Researcher: The target is a DUF3077 domain-containing protein from Pseudomonas.
Target sequence: MSFDDSEPVDNANHVAVLQVELATTLLRREWKKVLQAIERAPNQKMLVHTASVAHGFALGLLAGEIITTRGYQAMTALISKAELMMHAELSSKSK
Starting nanobody, numbered straight along the chain: QVKLEESGGGLVQAGRSLRLSCAASEHFYRLKTMGWFRQAPGKERESVAVINVANLAASYADSVKGRFTISRDNAKKTLYLQMNSLKPEDTAVYYCAAILRNEDQSLSWGQGTQVTVSS

Predicted complex (target, then binder):
Amino acid sequence: MSFDDSEPVDNANHVAVLQVELATTLLRREWKKVLQAIERAPNQKMLVHTASVAHGFALGLLAGEIITTRGYQAMTALISKAELMMHAELSSKSK
Amino acid sequence: QVKLEESGGGLVQAGRSLRLSCAASEHFYRLKTMGWFRQAPGKERESVAVINVANLAASYADSVKGRFTISRDNAKKTLYLQMNSLKPEDTAVYYCAAILRNEDQSLSWGQGTQVTVSS
Repeated sequence: MSFDDSEPVDNANHVAVLQVELATTLLRREWKKVLQAIERAPNQKMLVHTASVAHGFALGLLAGEIITTRGYQAMTALISKAELMMHAELSSKSK
Repeated sequence: QVKLEESGGGLVQAGRSLRLSCAASEHFYRLKTMGWFRQAPGKERESVAVINVANLAASYADSVKGRFTISRDNAKKTLYLQMNSLKPEDTAVYYCAAILRNEDQSLSWGQGTQVTVSS
């Protein structure tokens, strides 16, 4: 299992697209599930909860040396994007 | 609650550059996540670039990768979006957004700045 370590800092002019690469089907499936849980959060409280779970998943993989620091950054960037998008969506529904 | 004010929009020819600014009323360490969104007429608002404040990890929409760069200046409490190689399809109102690092994790939006790219 490896992640692309050529991109330590996000610089759009020189950045290859950071991708999450996980070695096993189980890891890829569980990663998809934690991201989907964010996108399906029914309210703000659950959004915070699901985002926290996803961050814990990524941190666990880093601590277990399953992903590199760059892989961890790629995961957290995607989690933050999903969280902000879903936060915006939920806020528009709370009229 | 954080107040956000965008600036730097305007009319530009395709292929040229613009830099958008978003001034925040709070220091960035009070924020969890910041980002730029855009909305073209008749379309849904979409994310353009998002930055995680704690570790500075950023993500971009596929349509802007390689052309747009999100950055910030902590001392000025300002978030930037450098937009290079602009295309007519980049025409939209651009919004700055931020999530506060508090128990409520409240979301704040700026009022938006218009970017119009002519061919």
Nothing here was tested at the bench; structures and binding effects alike are a model's predictions.

Researcher: The first round makes four swaps in the nanobody's variable loops, the CDRs: T to Q at position 33 in CDR1, N to R at position 55 and A to K at position 58 in CDR2, and A to S at position 97 in CDR3. The model has no trustworthy placement for the starting nanobody, so the old contacts can't be read. What happens?

Modeller: Computed binding goes down, so the start remains the best design so far. The new version has no reliable placement either, so no contacts are available to explain the drop or divide it among the four swaps.

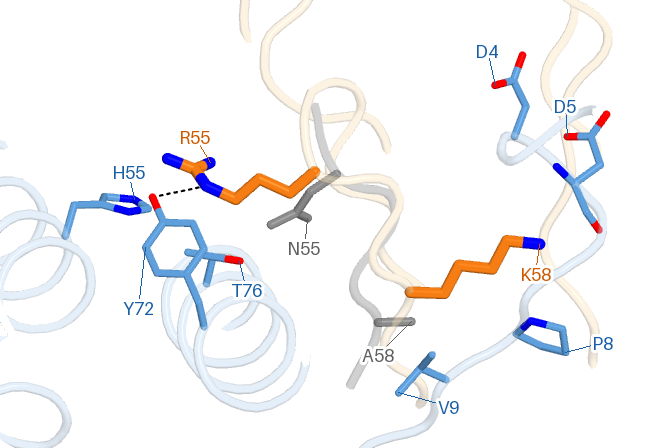
A to K at position 58 and N to R at position 55, with the old side chains gray, the new ones orange and the target's residues, including D4, D5, H55 and Y72, blue. The close-ups each come from a single predicted structure, whose polar contacts are dashed; some don't hold up in repeat predictions, and the text doesn't count them.

Researcher: Back on the starting design, take N to L at position 52 in CDR2 together with Q to E at position 105 in CDR3. Again, the old contacts are unknown. Is this pair favored?

Modeller: It is disfavored by the calculation, and the start stays in front. The model still can't settle how the two proteins meet, so the contacts offer no reason. One swap trades a polar residue for a greasy one and the other adds negative charge, but their effects can't be separated.

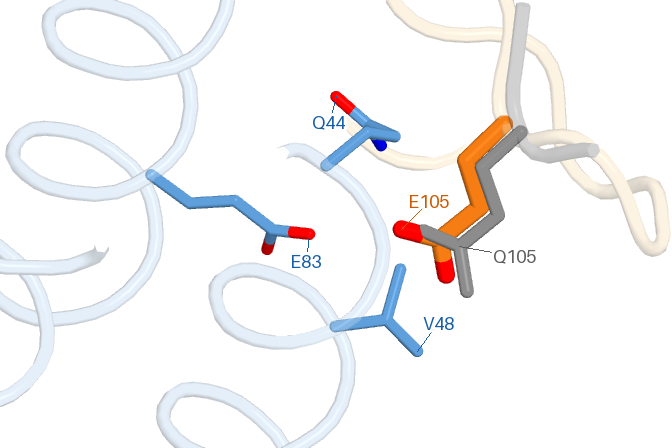
Q to E at position 105, with the target's Q44, V48 and E83.

Researcher: Now a single swap on the starting design: S to I at position 59, in CDR2. The serine's contacts are unresolved. Does a greasy side chain change anything?

Modeller: The modelled interaction stays about the same, and the start is kept. The isoleucine does have a visible role, resting against the target's A77, L78 and K81. Perhaps one greasy contact is too little by itself to shift the prediction.

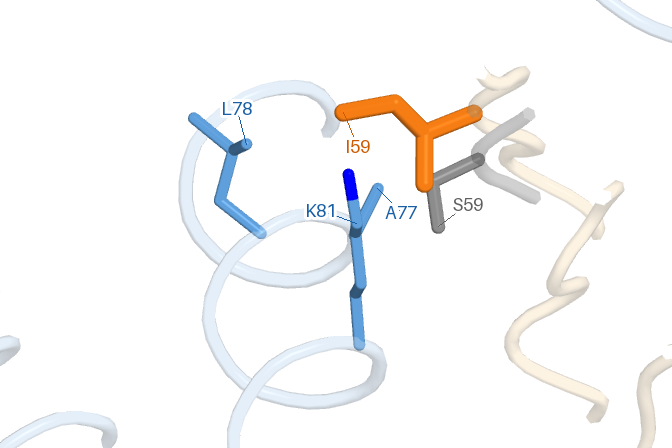
S to I at position 59, with the target's A77, L78 and K81.

Researcher: Another single swap on the start: S to E at position 106 in CDR3, again with no dependable view of what the serine touches. What does the added negative charge do?

Modeller: Computed binding is essentially unchanged, so the swap isn't carried forward. E106 only grazes the target's H87. Such a marginal contact probably has little influence.

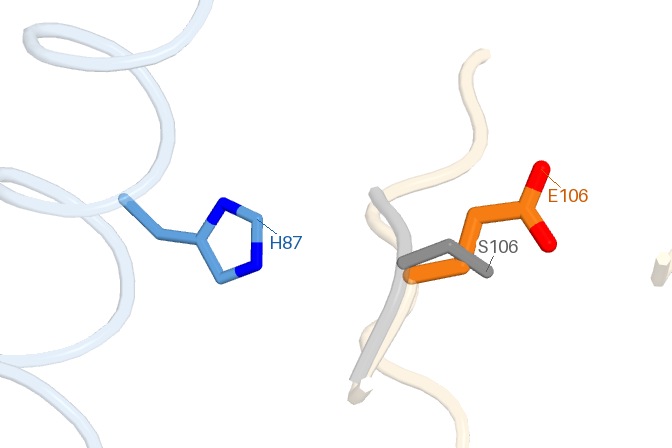
S to E at position 106, with the target's H87.

Researcher: Still from the start, four swaps together: F to L at position 28 in CDR1, A to T at position 58 and S to I at position 59 in CDR2, and D to S at position 104 in CDR3. None of the old contacts is known. How does the set fare?

Modeller: The modelled interaction gets far stronger, and all four swaps carry forward in a new best design so far. T58 touches the target's P8, its side chain hydrogen-bonds to the backbone of V9, and its own backbone hydrogen-bonds to H14. I59 lies against H14, L78 and K81. S104 brushes V48, while L28 has no steady contact. The polar and greasy contacts in CDR2 may work together, since position 59 alone changed little, but the gain belongs to the set.

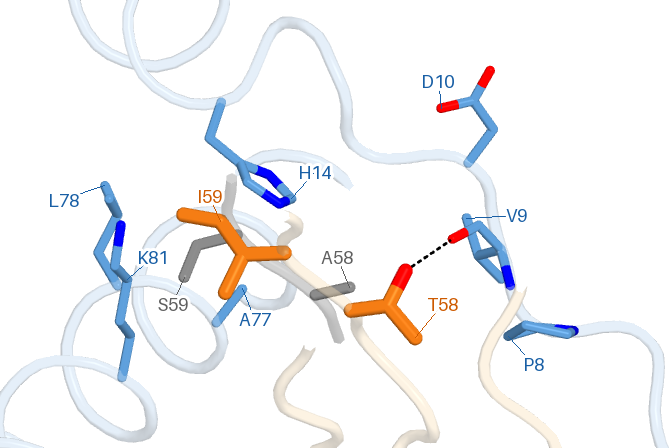
S to I at position 59 and A to T at position 58, with target residues including P8, V9, H14, L78 and K81.

Researcher: On that new best, the swaps are V to A at position 50, V to T at position 53 and T to F at position 58 in CDR2, plus I to L at position 99 in CDR3. V50 sits on the target's S80, K81 and L84; I99 on E83, L84 and H87. T58 has the contacts just described, and V53 has no steady one. What is the effect?

Modeller: Computed binding goes down sharply, and the best design so far is unchanged. The model no longer finds a dependable placement, so there are no new contacts to read. One likely factor is that phenylalanine's side chain can't make the hydrogen bond threonine offered V9. The other three swaps may matter as well.

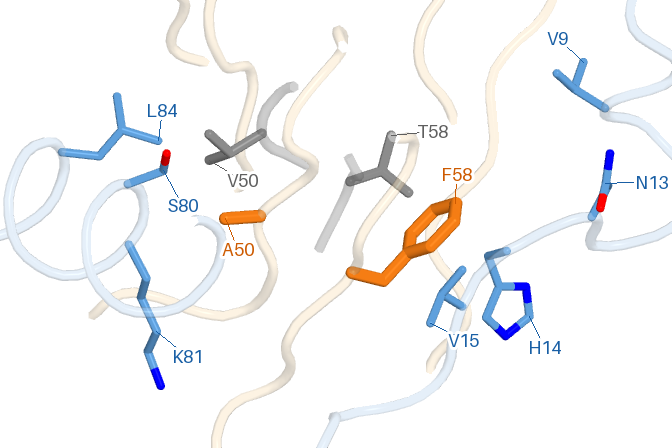
T to F at position 58 and V to A at position 50, with target residues including V9, H14, S80, K81 and L84.

Researcher: Next, V to I at position 50, N to S at position 55 and I to R at position 59 in CDR2, with L to I at position 107 in CDR3. In the best design so far, V50 touches the target's S80, K81 and L84, N55 hydrogen-bonds to T76, I59 meets H14, L78 and K81, and L107 rests on H87 and A88. Up or down?

Modeller: Down, by a large margin, so none of the four is kept. The placement is lost too. Arginine at position 59 would put positive charge where isoleucine lay against the target's K81, also positive, which is a plausible source of trouble. The set doesn't isolate it.

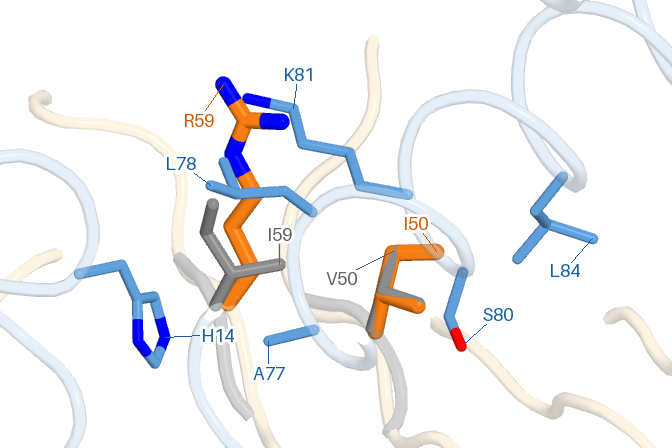
I to R at position 59 and V to I at position 50, laid onto the earlier design's pose, with target residues including H14, L78, K81 and L84.

Researcher: A lone swap on the same best design: L to D at position 56 in CDR2. The leucine just skims the target's P8 and V9. What does aspartate do there?

Modeller: It is favored by the calculation, and D56 joins the best design so far. Yet the aspartate makes no steady contact with the target, so the contacts don't explain the gain. A charged side chain may simply be more comfortable than a greasy one where little of the target covers it.

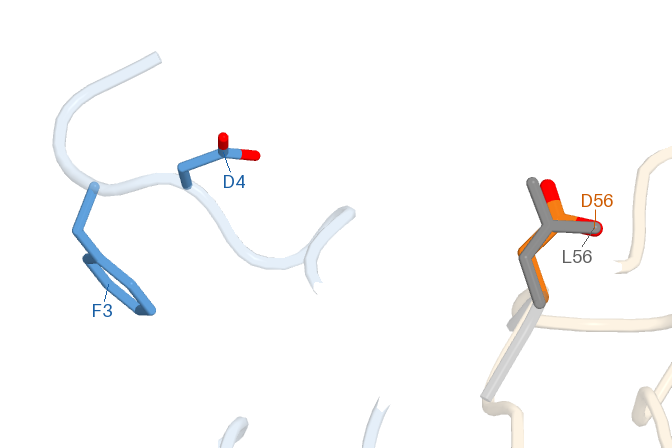
L to D at position 56, with the target's F3 and D4.

Researcher: With D56 in place, try E to P at position 103 in CDR3. The glutamate lightly touches the target's V48. Does losing its charge matter?

Modeller: Apparently not: the modelled interaction holds level, and glutamate stays. Proline has no steady contact with the target. The old contact was so slight that there was probably little to lose.

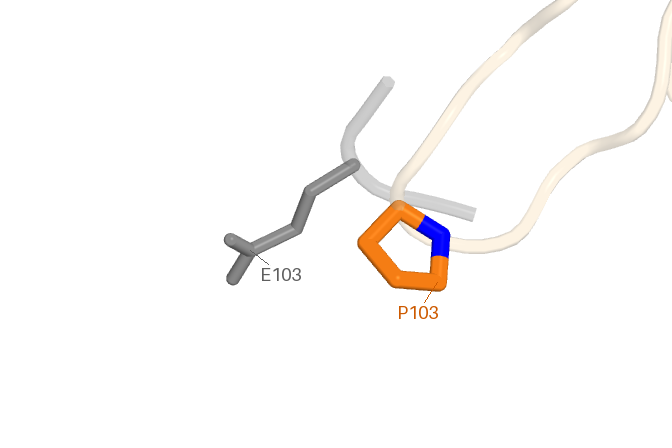
E to P at position 103, where no target residue is close enough to be drawn.

Researcher: Four swaps on the best design so far: K to R at position 32 in CDR1, I to V at position 59 in CDR2, and A to M at position 97 and E to H at position 103 in CDR3. K32 packs against the target's E83 and forms a salt bridge with it. I59 now reaches N11, H14, A77, L78 and K81, A97 grazes L84, and E103 grazes V48. What follows?

Modeller: Computed binding falls heavily, and the set is dropped. R32 keeps the salt bridge but loses the packing. V59 holds only K81. M97 gains L84 and A88, and H103 lightly meets V48 and S52. Elsewhere, the binder's T33 gains a hydrogen bond to S80 and L107 reaches S91, but Q105's backbone loses its hydrogen bond to H87. Valine is smaller than isoleucine, which may explain the shrunken contact at position 59, though not necessarily the whole drop.

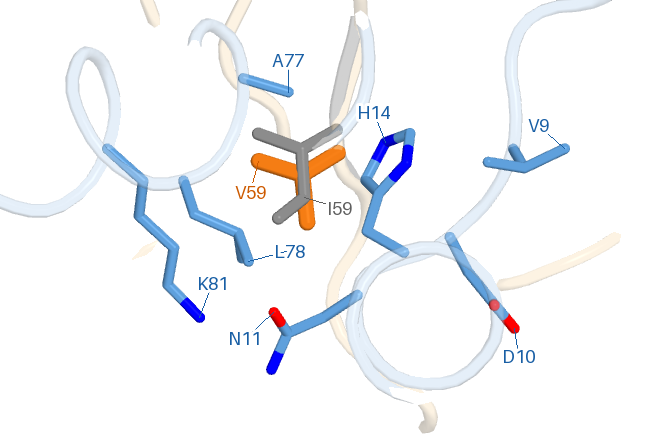
I to V at position 59, with target residues including N11, H14, A77, L78 and K81.

Researcher: From the same best design, A to L at position 57 in CDR2 comes with A to S at position 97 in CDR3. A57 sits on the target's Q73 and A77, and A97 just meets L84. Is there room for the leucine?

Modeller: The pair is strongly disfavored, so both alanines remain. No reliable placement survives to show new contacts. Leucine is much bulkier than alanine and may crowd the target's helix at position 57, but serine at position 97 could also contribute.

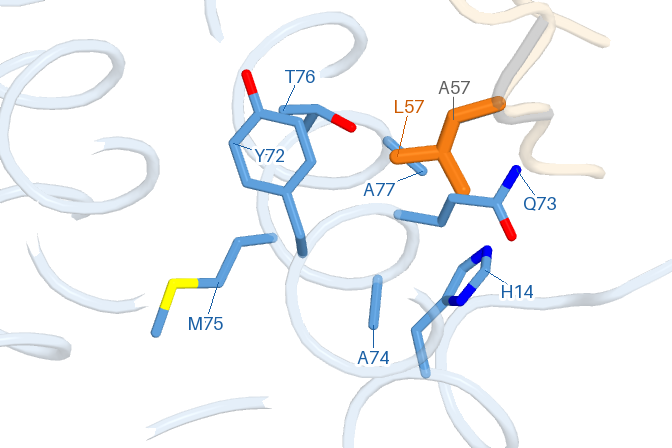
A to L at position 57, laid onto the earlier design's pose, with target residues including Y72, Q73, T76 and A77.

Researcher: Now G to D at position 35 in CDR1, N to G at position 55 in CDR2, and A to R at position 97 and S to F at position 104 in CDR3. G35 and A97 each make a light contact with the target's L84, N55 hydrogen-bonds to T76, and S104 brushes V48. How does this compare with the best design so far?

Modeller: It is far weaker in the prediction, and nothing carries over. The model loses its hold on the placement. Three of the swaps put charge or bulk where small residues sat, so crowding is a fair guess, but the set can't say which one does the harm.

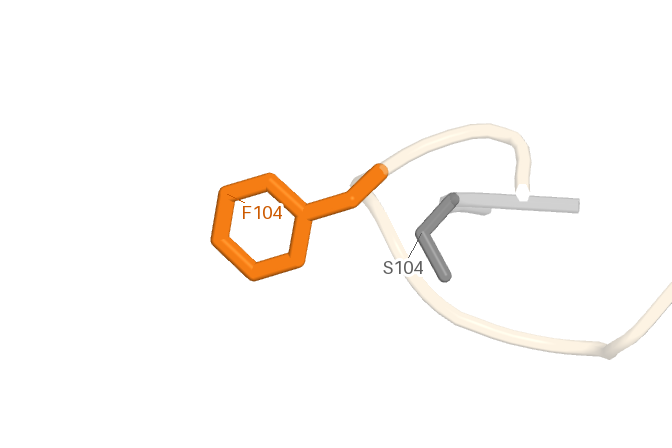
S to F at position 104, laid onto the earlier design's pose, where no target residue is close enough to be drawn.

Researcher: Two swaps that add size: V to F at position 50 in CDR2 and A to V at position 97 in CDR3. V50 touches the target's S80, K81 and L84, while A97 only grazes L84. Do larger greasy groups help?

Modeller: No, the modelled interaction becomes much weaker, and the best design so far stands. F50 meets K81, L84 and M85 but gives up S80, and V97 sits more fully on L84. The added bulk may fit poorly, even though it finds greasy neighbors. The pair leaves the blame shared.

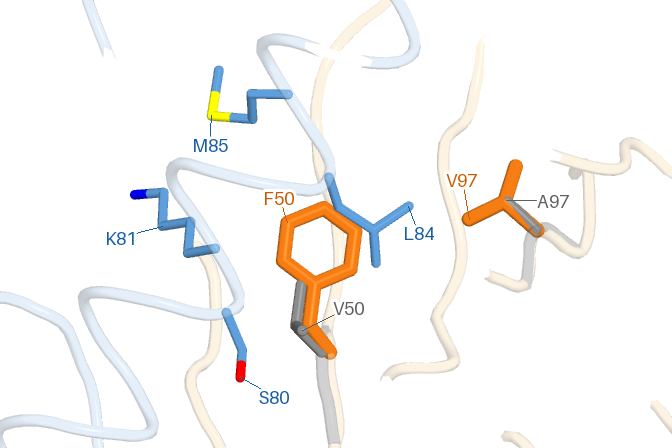
V to F at position 50 and A to V at position 97, with the target's S80, K81, L84 and M85.

Researcher: Consider T to R at position 58 in CDR2 with three CDR3 swaps: I to Y at position 99, S to H at position 104 and L to Y at position 107. In the best design so far, T58's backbone hydrogen-bonds to the target's H14, I99 covers E83, L84 and H87, S104 grazes V48, and L107 lies on H87 and A88. What does the model say?

Modeller: Computed binding drops a long way, and the four swaps are set aside. With no dependable placement, the new contacts are unknown. Tyrosine is larger and more polar than isoleucine or leucine, so it may suit those two greasy positions badly. That remains a guess, given the company it keeps here.

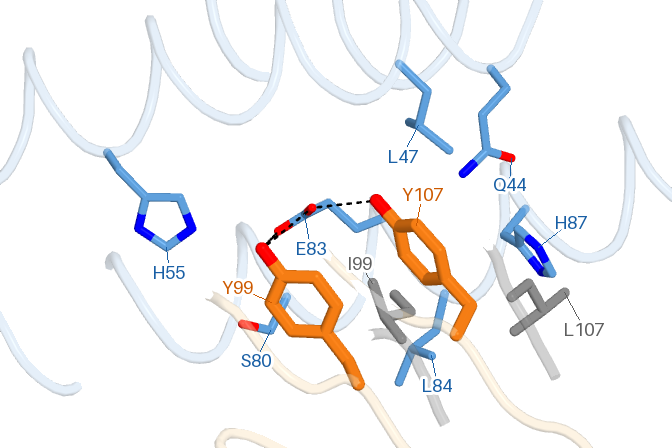
L to Y at position 107 and I to Y at position 99, with target residues including E83, L84 and H87.

Researcher: A smaller set: N to H at position 55 in CDR2 and I to T at position 99 in CDR3. N55 hydrogen-bonds to the target's T76, and I99 rests on E83, L84 and H87. Can the nanobody absorb both?

Modeller: Not according to the calculation, which disfavors the pair strongly. Asparagine and isoleucine stay. The placement is no longer reliable. Threonine is smaller and more polar than isoleucine, so it probably gives L84 a poorer greasy partner, but histidine's share of the loss is unknown.

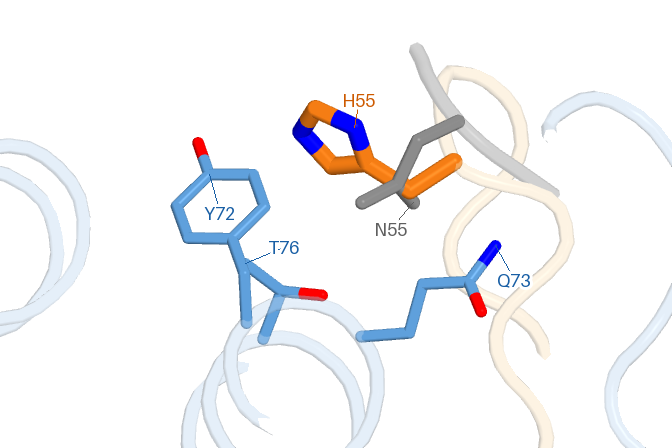
N to H at position 55, with the target's Y72, Q73 and T76.

Researcher: Next, G to V at position 35 in CDR1 and Q to R at position 105 in CDR3. G35 lightly touches the target's L84. Q105 leans on V48, and its backbone hydrogen-bonds to H87. What is the result?

Modeller: A large fall in computed binding, leaving the best design so far as it was. No trustworthy placement remains. Valine adds a side chain where glycine has none, which could crowd the interface, but arginine arrives with it and can't be cleared.

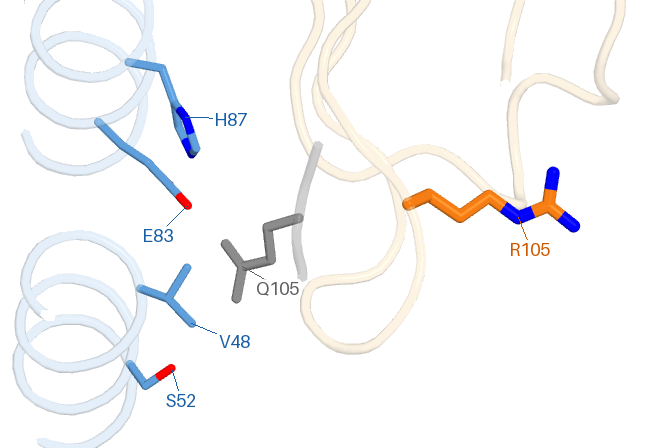
Q to R at position 105, laid onto the earlier design's pose, with the target's V48, S52, E83 and H87.

Researcher: Then take position 35 alone, G to D in CDR1, where glycine makes only that light contact with the target's L84. Does the aspartate find a partner?

Modeller: The modelled interaction gets weaker, so glycine is retained. Aspartate does find a partner: it packs against the target's K81 and forms a salt bridge with it. But the nanobody now sits differently on the target. The new charge pair may come at the expense of the earlier arrangement.

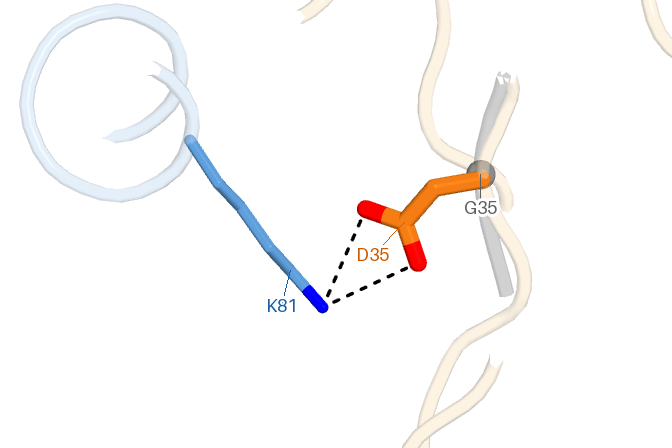
G to D at position 35, with the old binder laid onto the new pose and the target's K81 shown.

Researcher: Another lone swap: I to L at position 59 in CDR2. The isoleucine touches the target's N11, H14, A77, L78 and K81. Leucine is equally greasy, so is it equivalent?

Modeller: Not in this prediction. Computed binding goes down, though not drastically, and isoleucine is kept. L59 still meets N11, A77, L78 and K81 but loses H14. The two side chains match in size but branch differently, so shape probably matters here as well as greasiness.

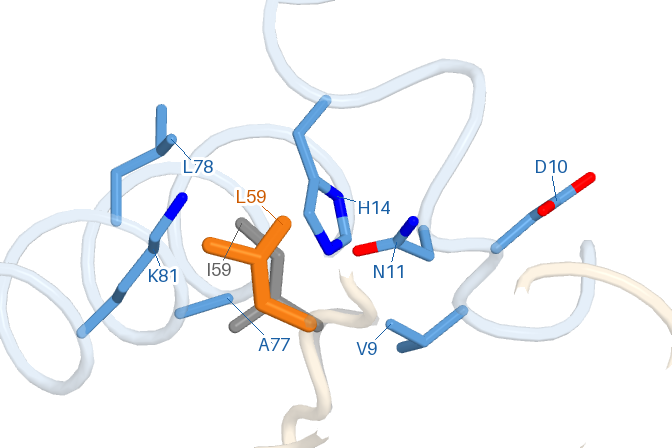
I to L at position 59, with target residues including N11, H14, A77, L78 and K81.

Researcher: Two swaps to serine on the best design so far: Y to S at position 29 in CDR1 and L to S at position 100 in CDR3. Neither old residue has a steady contact with the target. Does the model notice?

Modeller: It does: the modelled interaction gets stronger, and both serines enter the new best design so far. Neither touches the target steadily, and the binder's F37 even loses its contact with M85, so the contacts don't account for the gain. Small polar side chains may suit positions the target leaves uncovered.

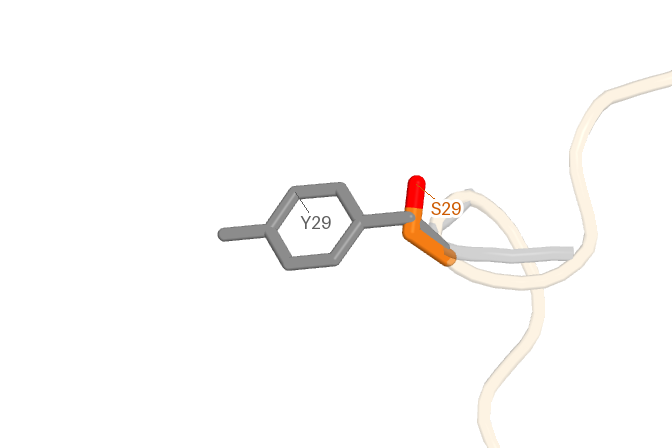
Y to S at position 29, where no target residue is close enough to be drawn.

Researcher: Which design finishes on top, and what separates it from the start?

Modeller: The one with those two serines. It also carries F to L at position 28, L to D at position 56, A to T at position 58, S to I at position 59 and D to S at position 104. Its computed binding is far stronger than the start's, and its modelled placement is confident.
Best design overall: QVKLEESGGGLVQAGRSLRLSCAASEHLSRLKTMGWFRQAPGKERESVAVINVANDATIYADSVKGRFTISRDNAKKTLYLQMNSLKPEDTAVYYCAAISRNESQSLSWGQGTQVTVSS

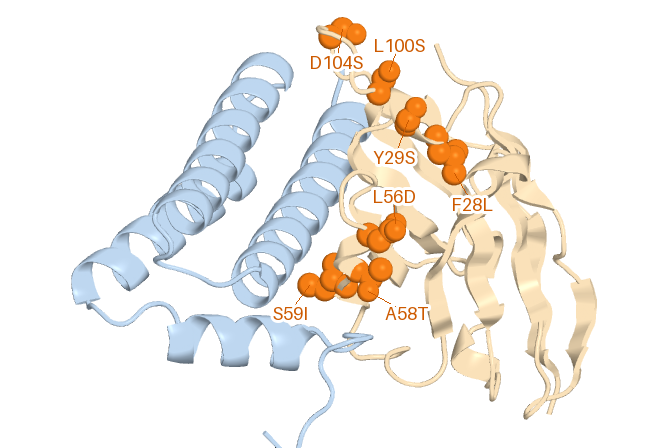
The whole final complex, with the target pale blue, the binder pale orange and the side chains that differ from the start as orange spheres.

Researcher: What, then, does this target want from a binder?

Modeller: The predictions favor a greasy core with polar contacts around it. Isoleucine at position 59 is the best supported piece: it covers the target's N11, H14, A77, L78 and K81, and leucine alone does worse. Yet isoleucine alone did nothing for the start, so it seems to need the right surroundings. V50, I99 and L107 cover the stretch from S80 to A88, helped by the framework's F37 and W109. Every replacement tried at those three loop positions came with a large loss, but always alongside other swaps.

Around that core, K32 pairs with the target's E83, N52 hydrogen-bonds to S80, and N55 to T76. The backbones of T58 and Q105 hydrogen-bond to H14 and H87. These polar residues look worth keeping, though no swap at them was tried alone.

Small residues are favored at positions 35, 57 and 97. Only aspartate at position 35 was shown to hurt by itself, despite its salt bridge; the evidence against bulk at the other two is mixed with other swaps. Where the target offers little contact, polar side chains look better than greasy ones: aspartate at position 56 helps alone, and serines at positions 29 and 100 help as a pair. Position 103 seems indifferent to proline.

So the predictions advise against charge at position 59, extra bulk at the tight spots, and trusting a new contact to mean stronger binding.